Our target is an Lrp/AsnC family transcriptional regulator from Actinomycetes. The site we are looking at is mostly helical, with loops and a little strand alongside.

Here is the target: MITGYRAIVDPAKLGLGITAHIRLRTSHAQLEQALALASRTPDITAIRRVTGEDCLLCDVHCSDARRLETIIDSLARFGPVTTALVLHDYSARALTPAPE

And here is our starting binder, an antibody Fv: VH: QVQLVQSGAEVKKPGASVKVSCKAFGYTLTDSSIHWVRQAPGQGLEWVGWINPDYGNSRYAQKFQGRVTMTRDTSISTAYMELSRLRSDDTAVYYCARESKGYNIYFDSWGQGTMVTVSS VL: DIQMTQSPSSVSASVGDRVTIACQASQYIDNQLNWYQQRPGKAPQLLIYAASNLQSGVPSRFSGSGSGTDFTLTINSLQPEDFATYYCQQDYESPFTFGGGTKLEIK

Predicted complex (target, then binder):
Amino acid sequence: MITGYRAIVDPAKLGLGITAHIRLRTSHAQLEQALALASRTPDITAIRRVTGEDCLLCDVHCSDARRLETIIDSLARFGPVTTALVLHDYSARALTPAPE
Amino acid sequence: QVQLVQSGAEVKKPGASVKVSCKAFGYTLTDSSIHWVRQAPGQGLEWVGWINPDYGNSRYAQKFQGRVTMTRDTSISTAYMELSRLRSDDTAVYYCARESKGYNIYFDSWGQGTMVTVSS
Amino acid sequence: DIQMTQSPSSVSASVGDRVTIACQASQYIDNQLNWYQQRPGKAPQLLIYAASNLQSGVPSRFSGSGSGTDFTLTINSLQPEDFATYYCQQDYESPFTFGGGTKLEIK
């Protein structure tokens, strides 16, 4: 079942030369505020809550390193931030159905 | 209701340090960041920095980096700002302010202010 | 750092007048602009957040507008208690800077 369609766009063609992944560790008390901030931040294109200590993974596409620093600093208000700058994207593979 | 109560006025000599307290009432201190804002006599408002009272991490305006330290004691619902190597141009009222809930960063509750006078 | 420029720096007006205060950001800040009122000897109080949203308990004679870099606070039908200093503040990025203030004085 297909749930939707979207174009695959090279972020660099939109002036978004920086791709990064941000891991935010935040408390239960501040999680809602962190999600609200991340959801409003246009450079954050995906947000995932992951297992472990209360953590959010944020996919970032932004224009330059100064903009990335701004995003990191704004998220840091809600807890420790770890950032991984993406050097190369090796493309995802197609989905394979689970065996019956 | 929410209330922030600050420590009393202080007079200091150049080169000394000052530590201002901000006690929170009517909410749990760790639920929101505390910002510090100062105002020199007859002047505008100047943002100093914030502390997240839950993790204890902080950020300071570049002008204050190296001279300001923000801390807290959650057991008594109190945030602190310490400014060292005081100069006469540090004479100001220092406010603590509670950051709003949600994604916007506006200051919905303010302490009454603490006058710090630095004179030789 | 984002510099916030308020104009005018002071304004004289009479009770019942309409007053407009401008705030300009040195770069794009979307709608992330807040307005505060400070009466003499008192702490600032929030009036408007996110450019146009009135804080609870603030009279409807206050309104805010604008987006991007240019913002306006409007006070309709001034009351005696409105003579104070007004500050804008951006929350787009740290450091969260304030405008220089606009003092509203009785004529």
């Amino acid at each position: 079942m297909i749930t939707g369609y979207r174009a695959i766009v090279d972020p660099a063609k939109l002036g978004l030369g920086i791709t990064a992944h941000i891991r935010l560790r935040t408390s239960h008390a501040q999680l809602e505020q962190a999600l609200a901030l991340a959801s409003r931040t246009p450079d954050i294109t995906a947000i995932r809550r992951v297992t472990g200590e209360d953590c959010l993974l944020c996919d970032v596409h932004c224009s330059d390193a100064r903009r990335l620093e701004t995003i990191i600093d704004s998220l840091a208000r809600f807890g420790p931030v770890t950032t991984a700058l993406v050097l190369h994207d090796y493309s995802a593979r197609a989905l394979t159905p689970a065996p019956e | 209701q929410v209330q922030l109560v600050q420590s009393g006025a202080e007079v200091k000599k150049p080169g000394a340090s000052v530590k201002v307290s901000c006690k929170a009432f009517g909410y749990t201190l760790t639920d929101s960041s505390i910002h510090w804002v100062r105002q020199a006599p007859g002047q505008g408002l100047e943002w100093v920095g914030w502390i997240n009272p839950d993790y204890g991490n902080s950020r300071y305006a570049q002008k204050f980096q190296g001279r300001v330290t923000m801390t807290r004691d959650t057991s008594i619902s109190t945030a602190y700002m310490e400014l060292s190597r005081l100069r006469s141009d540090d004479t100001a009222v220092y406010y603590c302010a509670r950051e709003s809930k949600g994604y916007n960063i506006y200051f919905d509750s303010w302490g009454q202010g603490t006058m710090v006078t630095v004179s030789s | 750092d984002i510099q916030m420029t308020q104009s005018p720096s002071s304004v004289s007006a009479s009770v019942g007048d309409r007053v407009t205060i401008a705030c300009q950001a040195s770069q794009y800040i979307d709608n992330q602009l807040n307005w505060y009122q400070q009466r003499p000897g008192k702490a600032p109080q929030l009036l408007i957040y996110a450019a146009s949203n009135l804080q609870s308990g603030v009279p409807s004679r206050f309104s805010g507008s604008g987006s991007g870099t240019d913002f306006t606070l409007t006070i309709n039908s001034l009351q005696p208690e409105d003579f104070a200093t007004y500050y804008c503040q951006q929350d787009y990025e740290s450091p969260f800077t304030f405008g220089g203030g606009t003092k509203l004085e009785i004529k």

The site takes in target residues from Arg25 to Arg40 and from Arg67 to Pro80. Antibody residues carry HC or LC, for heavy or light chain, and are numbered sequentially along each chain; unlabelled residues are the target's. Every structure and binding effect here is computed, so take them as presumably sensible estimates rather than measurements.

## Variant 1: HC Tyr55Asp

Benchmarked against the starting design, HC Tyr55Asp ranks lower for predicted binding. This CDR-H2 tyrosine lies against the loop residues Thr26, Ser27, Gly79 and Pro80, and hydrogen-bonds to the Ser27 backbone. The aspartate variant cannot be placed reliably, but a short, charged group probably covers those loops poorly. We keep tyrosine.

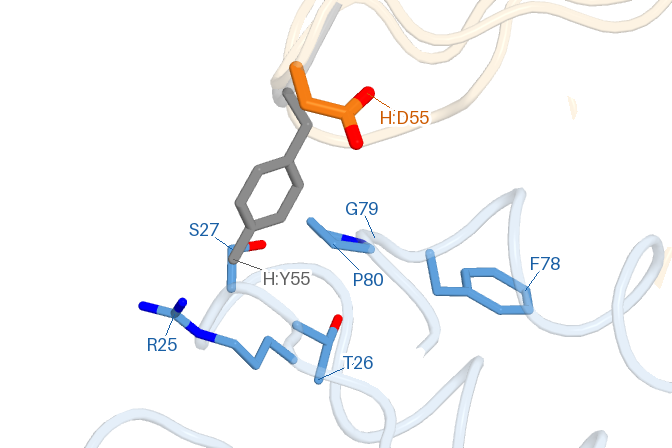
HC Tyr55Asp, with the old side chain gray, the new one orange, and target residues including Thr26, Ser27 and Pro80 blue. Here and below, any dashes link polar atoms that lie close in one sampled model; some don't hold up in repeat predictions, and the text doesn't count them.

## Variant 2: HC Ile105Phe

The predicted affinity of HC Ile105Phe, in CDR-H3, comes out ahead of the start. Isoleucine touches Arg77, whereas phenylalanine reaches Leu37, Arg40 and Phe78, a largely hydrophobic patch that plausibly suits a ring. Other contacts shift too: HC Tyr103 leaves Leu37, LC Phe96 meets Arg77, and LC Glu93 pairs with Arg67. We carry this mutation forward.

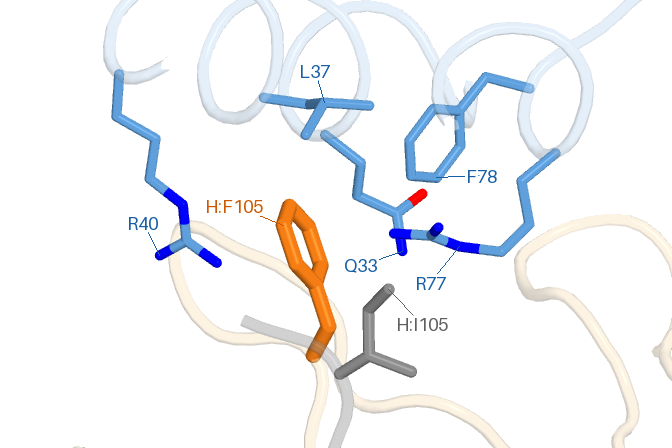
HC Ile105Phe among target Leu37, Arg40, Arg77 and Phe78.

## Variant 3: HC Asn52Met

Once HC Asn52Met is made in the best design so far, the modelled interaction is severely undermined. This CDR-H2 asparagine hydrogen-bonds to both Gln30 and the Arg77 backbone. We have no trustworthy structure with methionine, but its side chain cannot replace those bonds, which likely explains the loss. Asparagine stays.

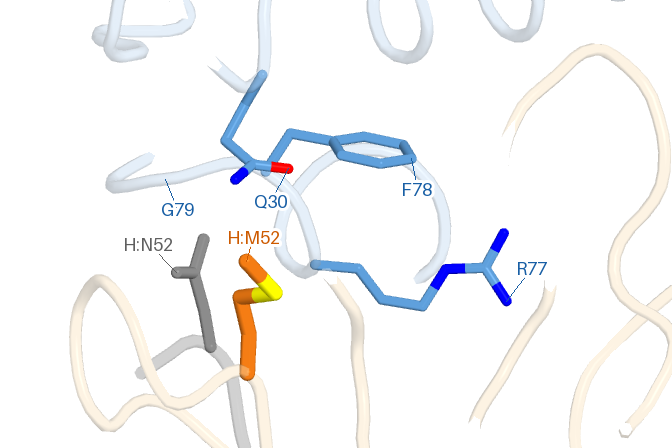
HC Asn52Met beside target Gln30, Arg77, Phe78 and Gly79.

## Variant 4: HC Glu99Leu

Judged against the best design so far, HC Glu99Leu has a firmer predicted hold. Notice that this CDR-H3 position gives up a salt bridge with Arg77 for nonpolar contact with Phe78. Meanwhile HC Ser32 gains a hydrogen bond to Gln33, and HC Ser33 loses one to the Arg77 backbone. Burying a charge means stripping away its water, and perhaps the bridge does not repay that cost. We adopt leucine.

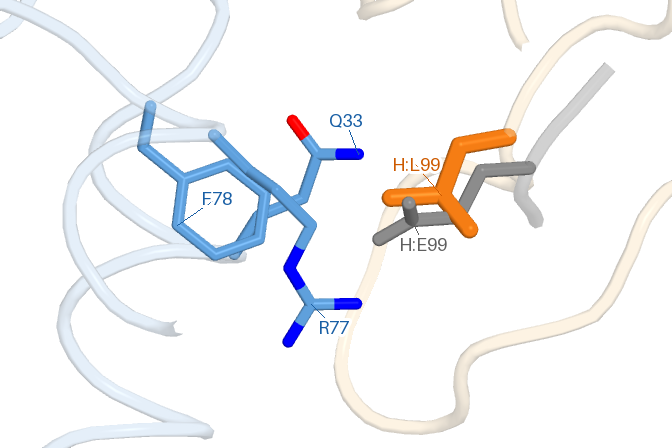
HC Glu99Leu with target Gln33, Arg77 and Phe78.

## Variant 5: HC Asn104Glu

HC Asn104Glu, within CDR-H3, has a neutral influence on predicted binding. Asparagine makes no lasting contact, while glutamate forms a salt bridge with Arg40, and HC Tyr55 adds a hydrogen bond to the Thr26 backbone. The extra contacts bring no evident benefit, possibly because water competes for these polar groups. The mutation is left behind.

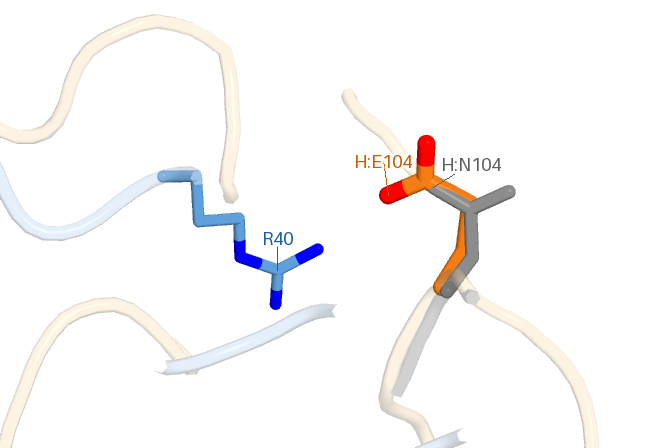
HC Asn104Glu next to target Arg40.

## Variant 6: HC Tyr55Pro/Arg59Ser, LC Phe96Trp

HC Tyr55Pro/Arg59Ser with LC Phe96Trp ranks below the best design so far for predicted binding. In CDR-H2, proline gives up the tyrosine's loop contacts, and serine drops the salt bridge to Asp73. The CDR-L3 tryptophan rests on Arg77 as phenylalanine does, while LC Glu93 parts from Arg67. The CDR-H2 losses look like the cause, but we cannot apportion blame, and we keep none of these mutations.

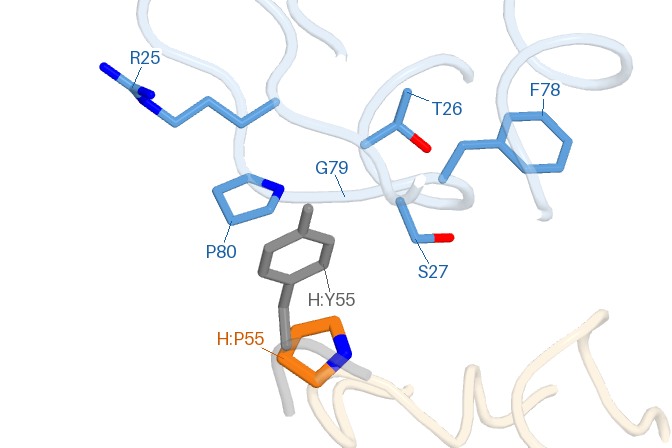
HC Tyr55Pro facing target Arg25 to Ser27 and Phe78 to Pro80.

## Variant 7: HC Asp31Val/Ser32Arg/Tyr103Asp

The computed affinity of HC Asp31Val/Ser32Arg/Tyr103Asp falls far behind the best design so far. In CDR-H1, valine maintains contact with Ala29, but arginine loses the serine's hydrogen bond to Gln33. In CDR-H3, aspartate keeps a backbone bond to Arg40 but no longer covers Ala36. Either loss could matter, as could the rearranged charges. We drop all three.

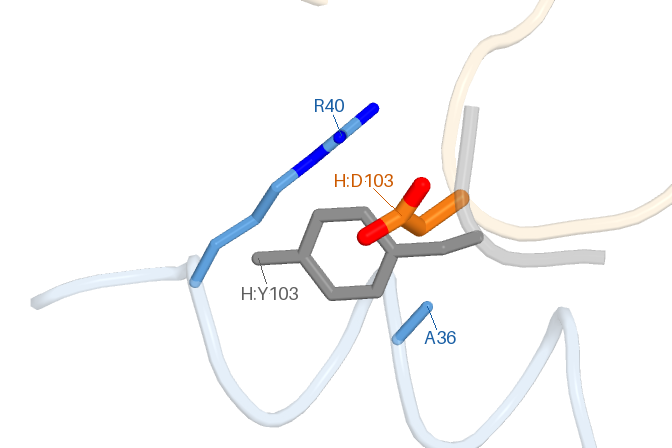
HC Tyr103Asp near target Ala36 and Arg40.

## Variant 8: HC Ser33Pro

With HC Ser33Pro in place, the predicted interaction is strengthened. This CDR-H1 serine only grazes Arg77; proline sits against both Arg77 and Phe78, and HC Leu99 now reaches Arg77 too. A compact nonpolar ring seems to fill this space better, and may also steady the loop. This becomes the best design so far.

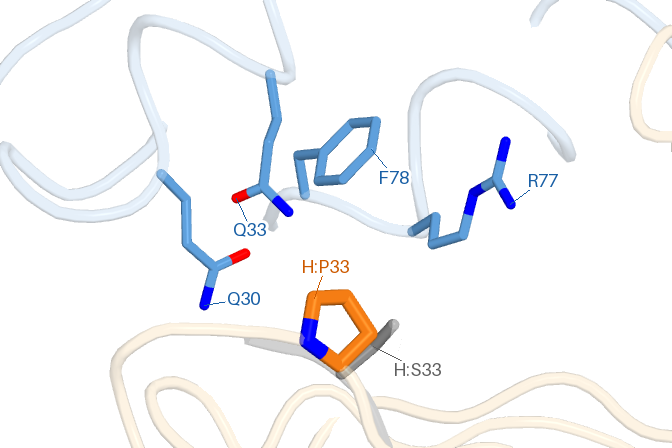
HC Ser33Pro with target Gln30, Gln33, Arg77 and Phe78.

## Variant 9: HC Ser100Arg

Compared with the best design so far, HC Ser100Arg has a much looser predicted hold. Either residue bonds to Gln33 through its own backbone, so the visible losses lie elsewhere: HC Leu99 and LC Asp91 both let go of Arg77, and HC Lys101 loses its hydrogen bond to the Ala29 backbone. The bulky arginine may be distorting CDR-H3. We stay with serine.

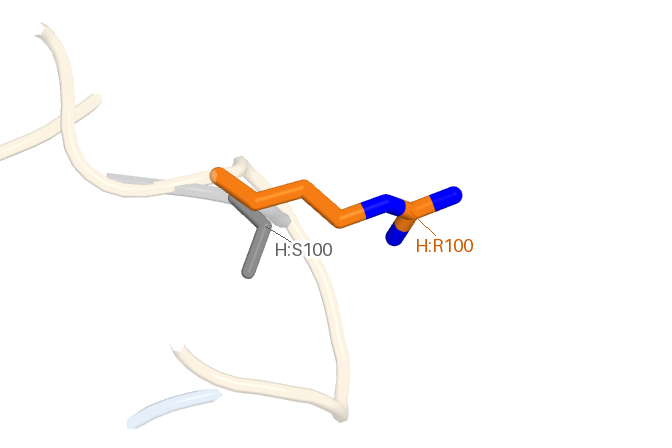
HC Ser100Arg, with no target residue near enough to be drawn.

## Variant 10: HC Tyr103Lys/Asn104Asp, LC Phe96Trp

HC Tyr103Lys/Asn104Asp with LC Phe96Trp neither favors nor disfavors predicted binding. Lysine still touches Ala36, aspartate finds no stable partner, and tryptophan still meets Arg77. LC Asp91 switches its salt bridge from Arg77 to Arg40, and HC Leu99 slips off Arg77. Gains and losses may simply cancel, and our design is unchanged.

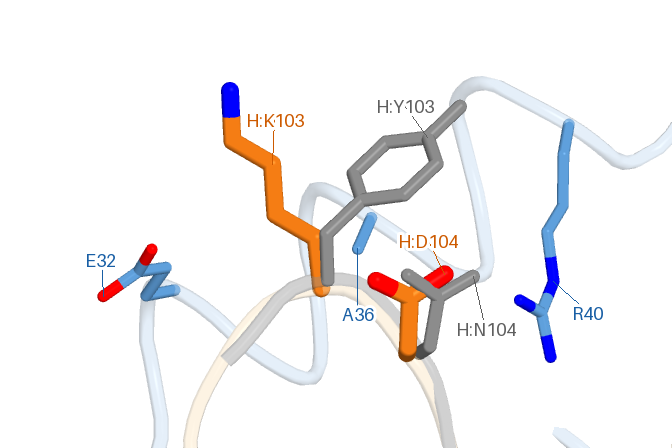
HC Tyr103Lys/Asn104Asp beside target Glu32, Ala36 and Arg40.

## Variant 11: HC Pro33Asn/Phe105Trp, LC Glu93Asp

Benchmarked against the best design so far, HC Pro33Asn/Phe105Trp with LC Glu93Asp ranks far lower for predicted binding. Asparagine trades the proline's packing for hydrogen bonds to Gln30 and the Arg77 backbone, tryptophan spreads onto Ala36 and Arg40, and the shorter aspartate loses Arg67 and Thr70. HC Thr30 and HC Ser32 also lose their bonds to Gln30 and Gln33, suggesting a disturbed CDR-H1. No single culprit is isolated, and we set all three aside.

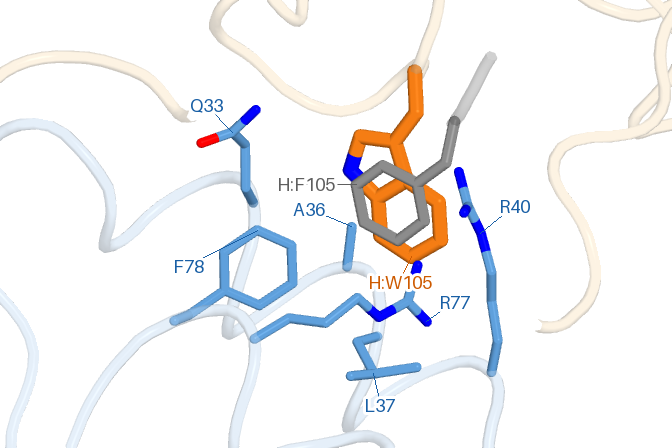
HC Phe105Trp among target Ala36, Leu37, Arg40 and Phe78.

## Variant 12: HC Asp54Glu/Lys101Pro, LC Gln32Ala

The expected affinity of HC Asp54Glu/Lys101Pro with LC Gln32Ala comes out ahead of the best design so far. Glutamate leans on Ser27 instead of hydrogen-bonding to it, proline loses the bond to the Ala29 backbone, and the CDR-L1 alanine leaves Arg40. Those changes hardly explain a gain, but HC His35 now packs against Arg77 and hydrogen-bonds to it. Proline might help shape CDR-H3, though credit belongs to the set, and we keep all three.

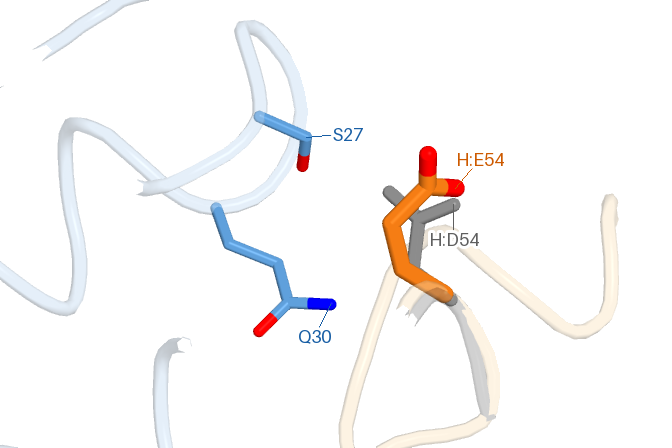
HC Asp54Glu next to target Ser27 and Gln30.

## Variant 13: HC Ser100Thr

Once HC Ser100Thr is made, the modelled interaction is about as strong as in the best design so far. The bond to Gln33 comes from this residue's backbone, and it persists. There seems to be room for an extra methyl group, though not for arginine. We retain serine.

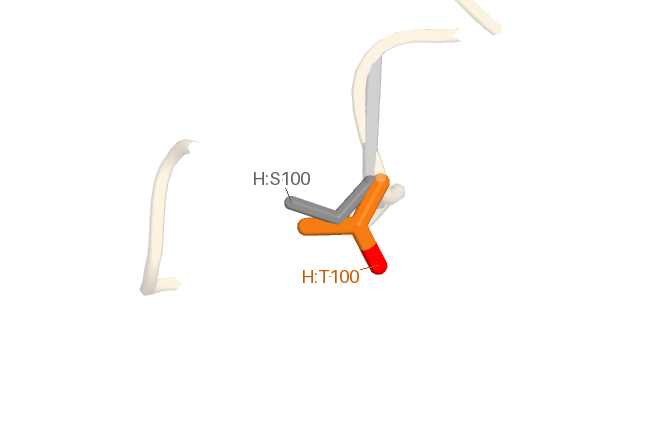
HC Ser100Thr, with no target residue close enough to appear.

## Variant 14: HC Trp50Gln

Judged against the best design so far, HC Trp50Gln has a looser predicted hold. This CDR-H2 tryptophan covers Ala76 and Arg77, while glutamine reaches only Arg77, which also loses HC His35 and LC Asp91 as partners. New contacts from HC Asn52 and LC Ser94 apparently fail to compensate. The broad ring probably helps organize the surroundings of Arg77, and it stays.

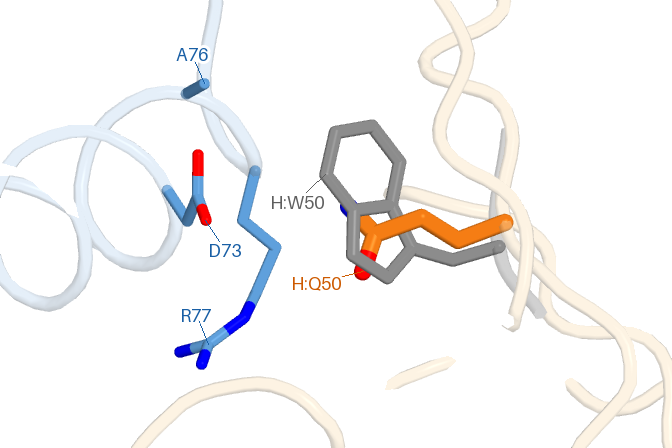
HC Trp50Gln with target Asp73, Ala76 and Arg77.

## Variant 15: HC Tyr103Lys

HC Tyr103Lys, on its own in CDR-H3, has a neutral effect on predicted binding. Lysine keeps the contact with Ala36 and adds one with Glu32. Its long carbon chain can apparently stand in for the ring. Tyrosine remains.

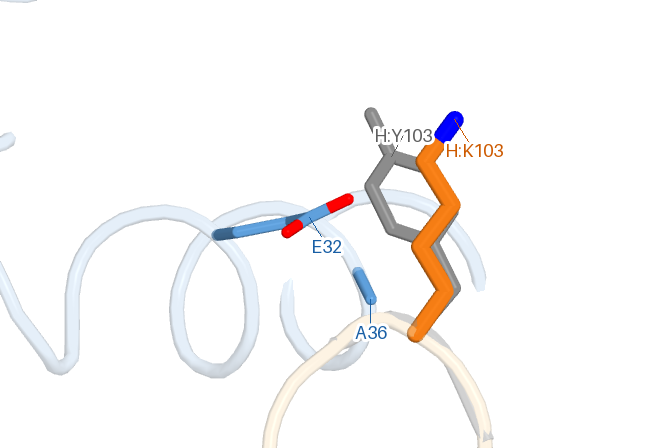
HC Tyr103Lys near target Glu32 and Ala36.

## What this target wants

The best design overall carries HC Ser33Pro/Asp54Glu/Glu99Leu/Lys101Pro/Ile105Phe and LC Gln32Ala. Its predicted binding is far better than the start's, and its interface is modelled with confidence.

Here is its sequence: VH: QVQLVQSGAEVKKPGASVKVSCKAFGYTLTDSPIHWVRQAPGQGLEWVGWINPEYGNSRYAQKFQGRVTMTRDTSISTAYMELSRLRSDDTAVYYCARLSPGYNFYFDSWGQGTMVTVSS VL: DIQMTQSPSSVSASVGDRVTIACQASQYIDNALNWYQQRPGKAPQLLIYAASNLQSGVPSRFSGSGSGTDFTLTINSLQPEDFATYYCQQDYESPFTFGGGTKLEIK

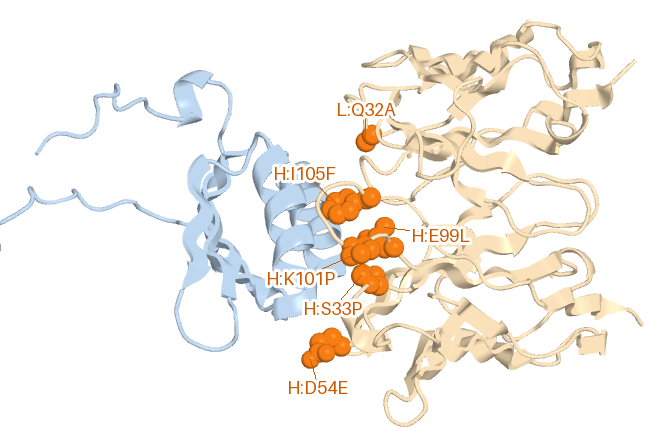
The whole final complex, with the target pale blue, the binder pale orange, and side chains that differ from the start as orange spheres.

So what do the predictions favor? Around target Leu37, Arg77 and Phe78, they favor nonpolar packing from HC Pro33, HC Leu99 and HC Phe105, with HC Trp50 covering Ala76 and Arg77. That arginine still has polar partners, in HC His35 and LC Asp91. Toward the target's loops, they favor the broad aromatic side chain of HC Tyr55 and the small, hydrogen-bonding HC Asn52.

There is some freedom: HC 103 accepts tyrosine or lysine, HC 104 asparagine or glutamate, and HC 100 serine or threonine. But the predictions argue against a bulky charged residue at HC 100, giving up the aromatic rings at HC 50 and HC 55, or removing the hydrogen bonds at HC 52. Nor do they reward every salt bridge: beside Phe78, they prefer a well-placed hydrophobic side chain.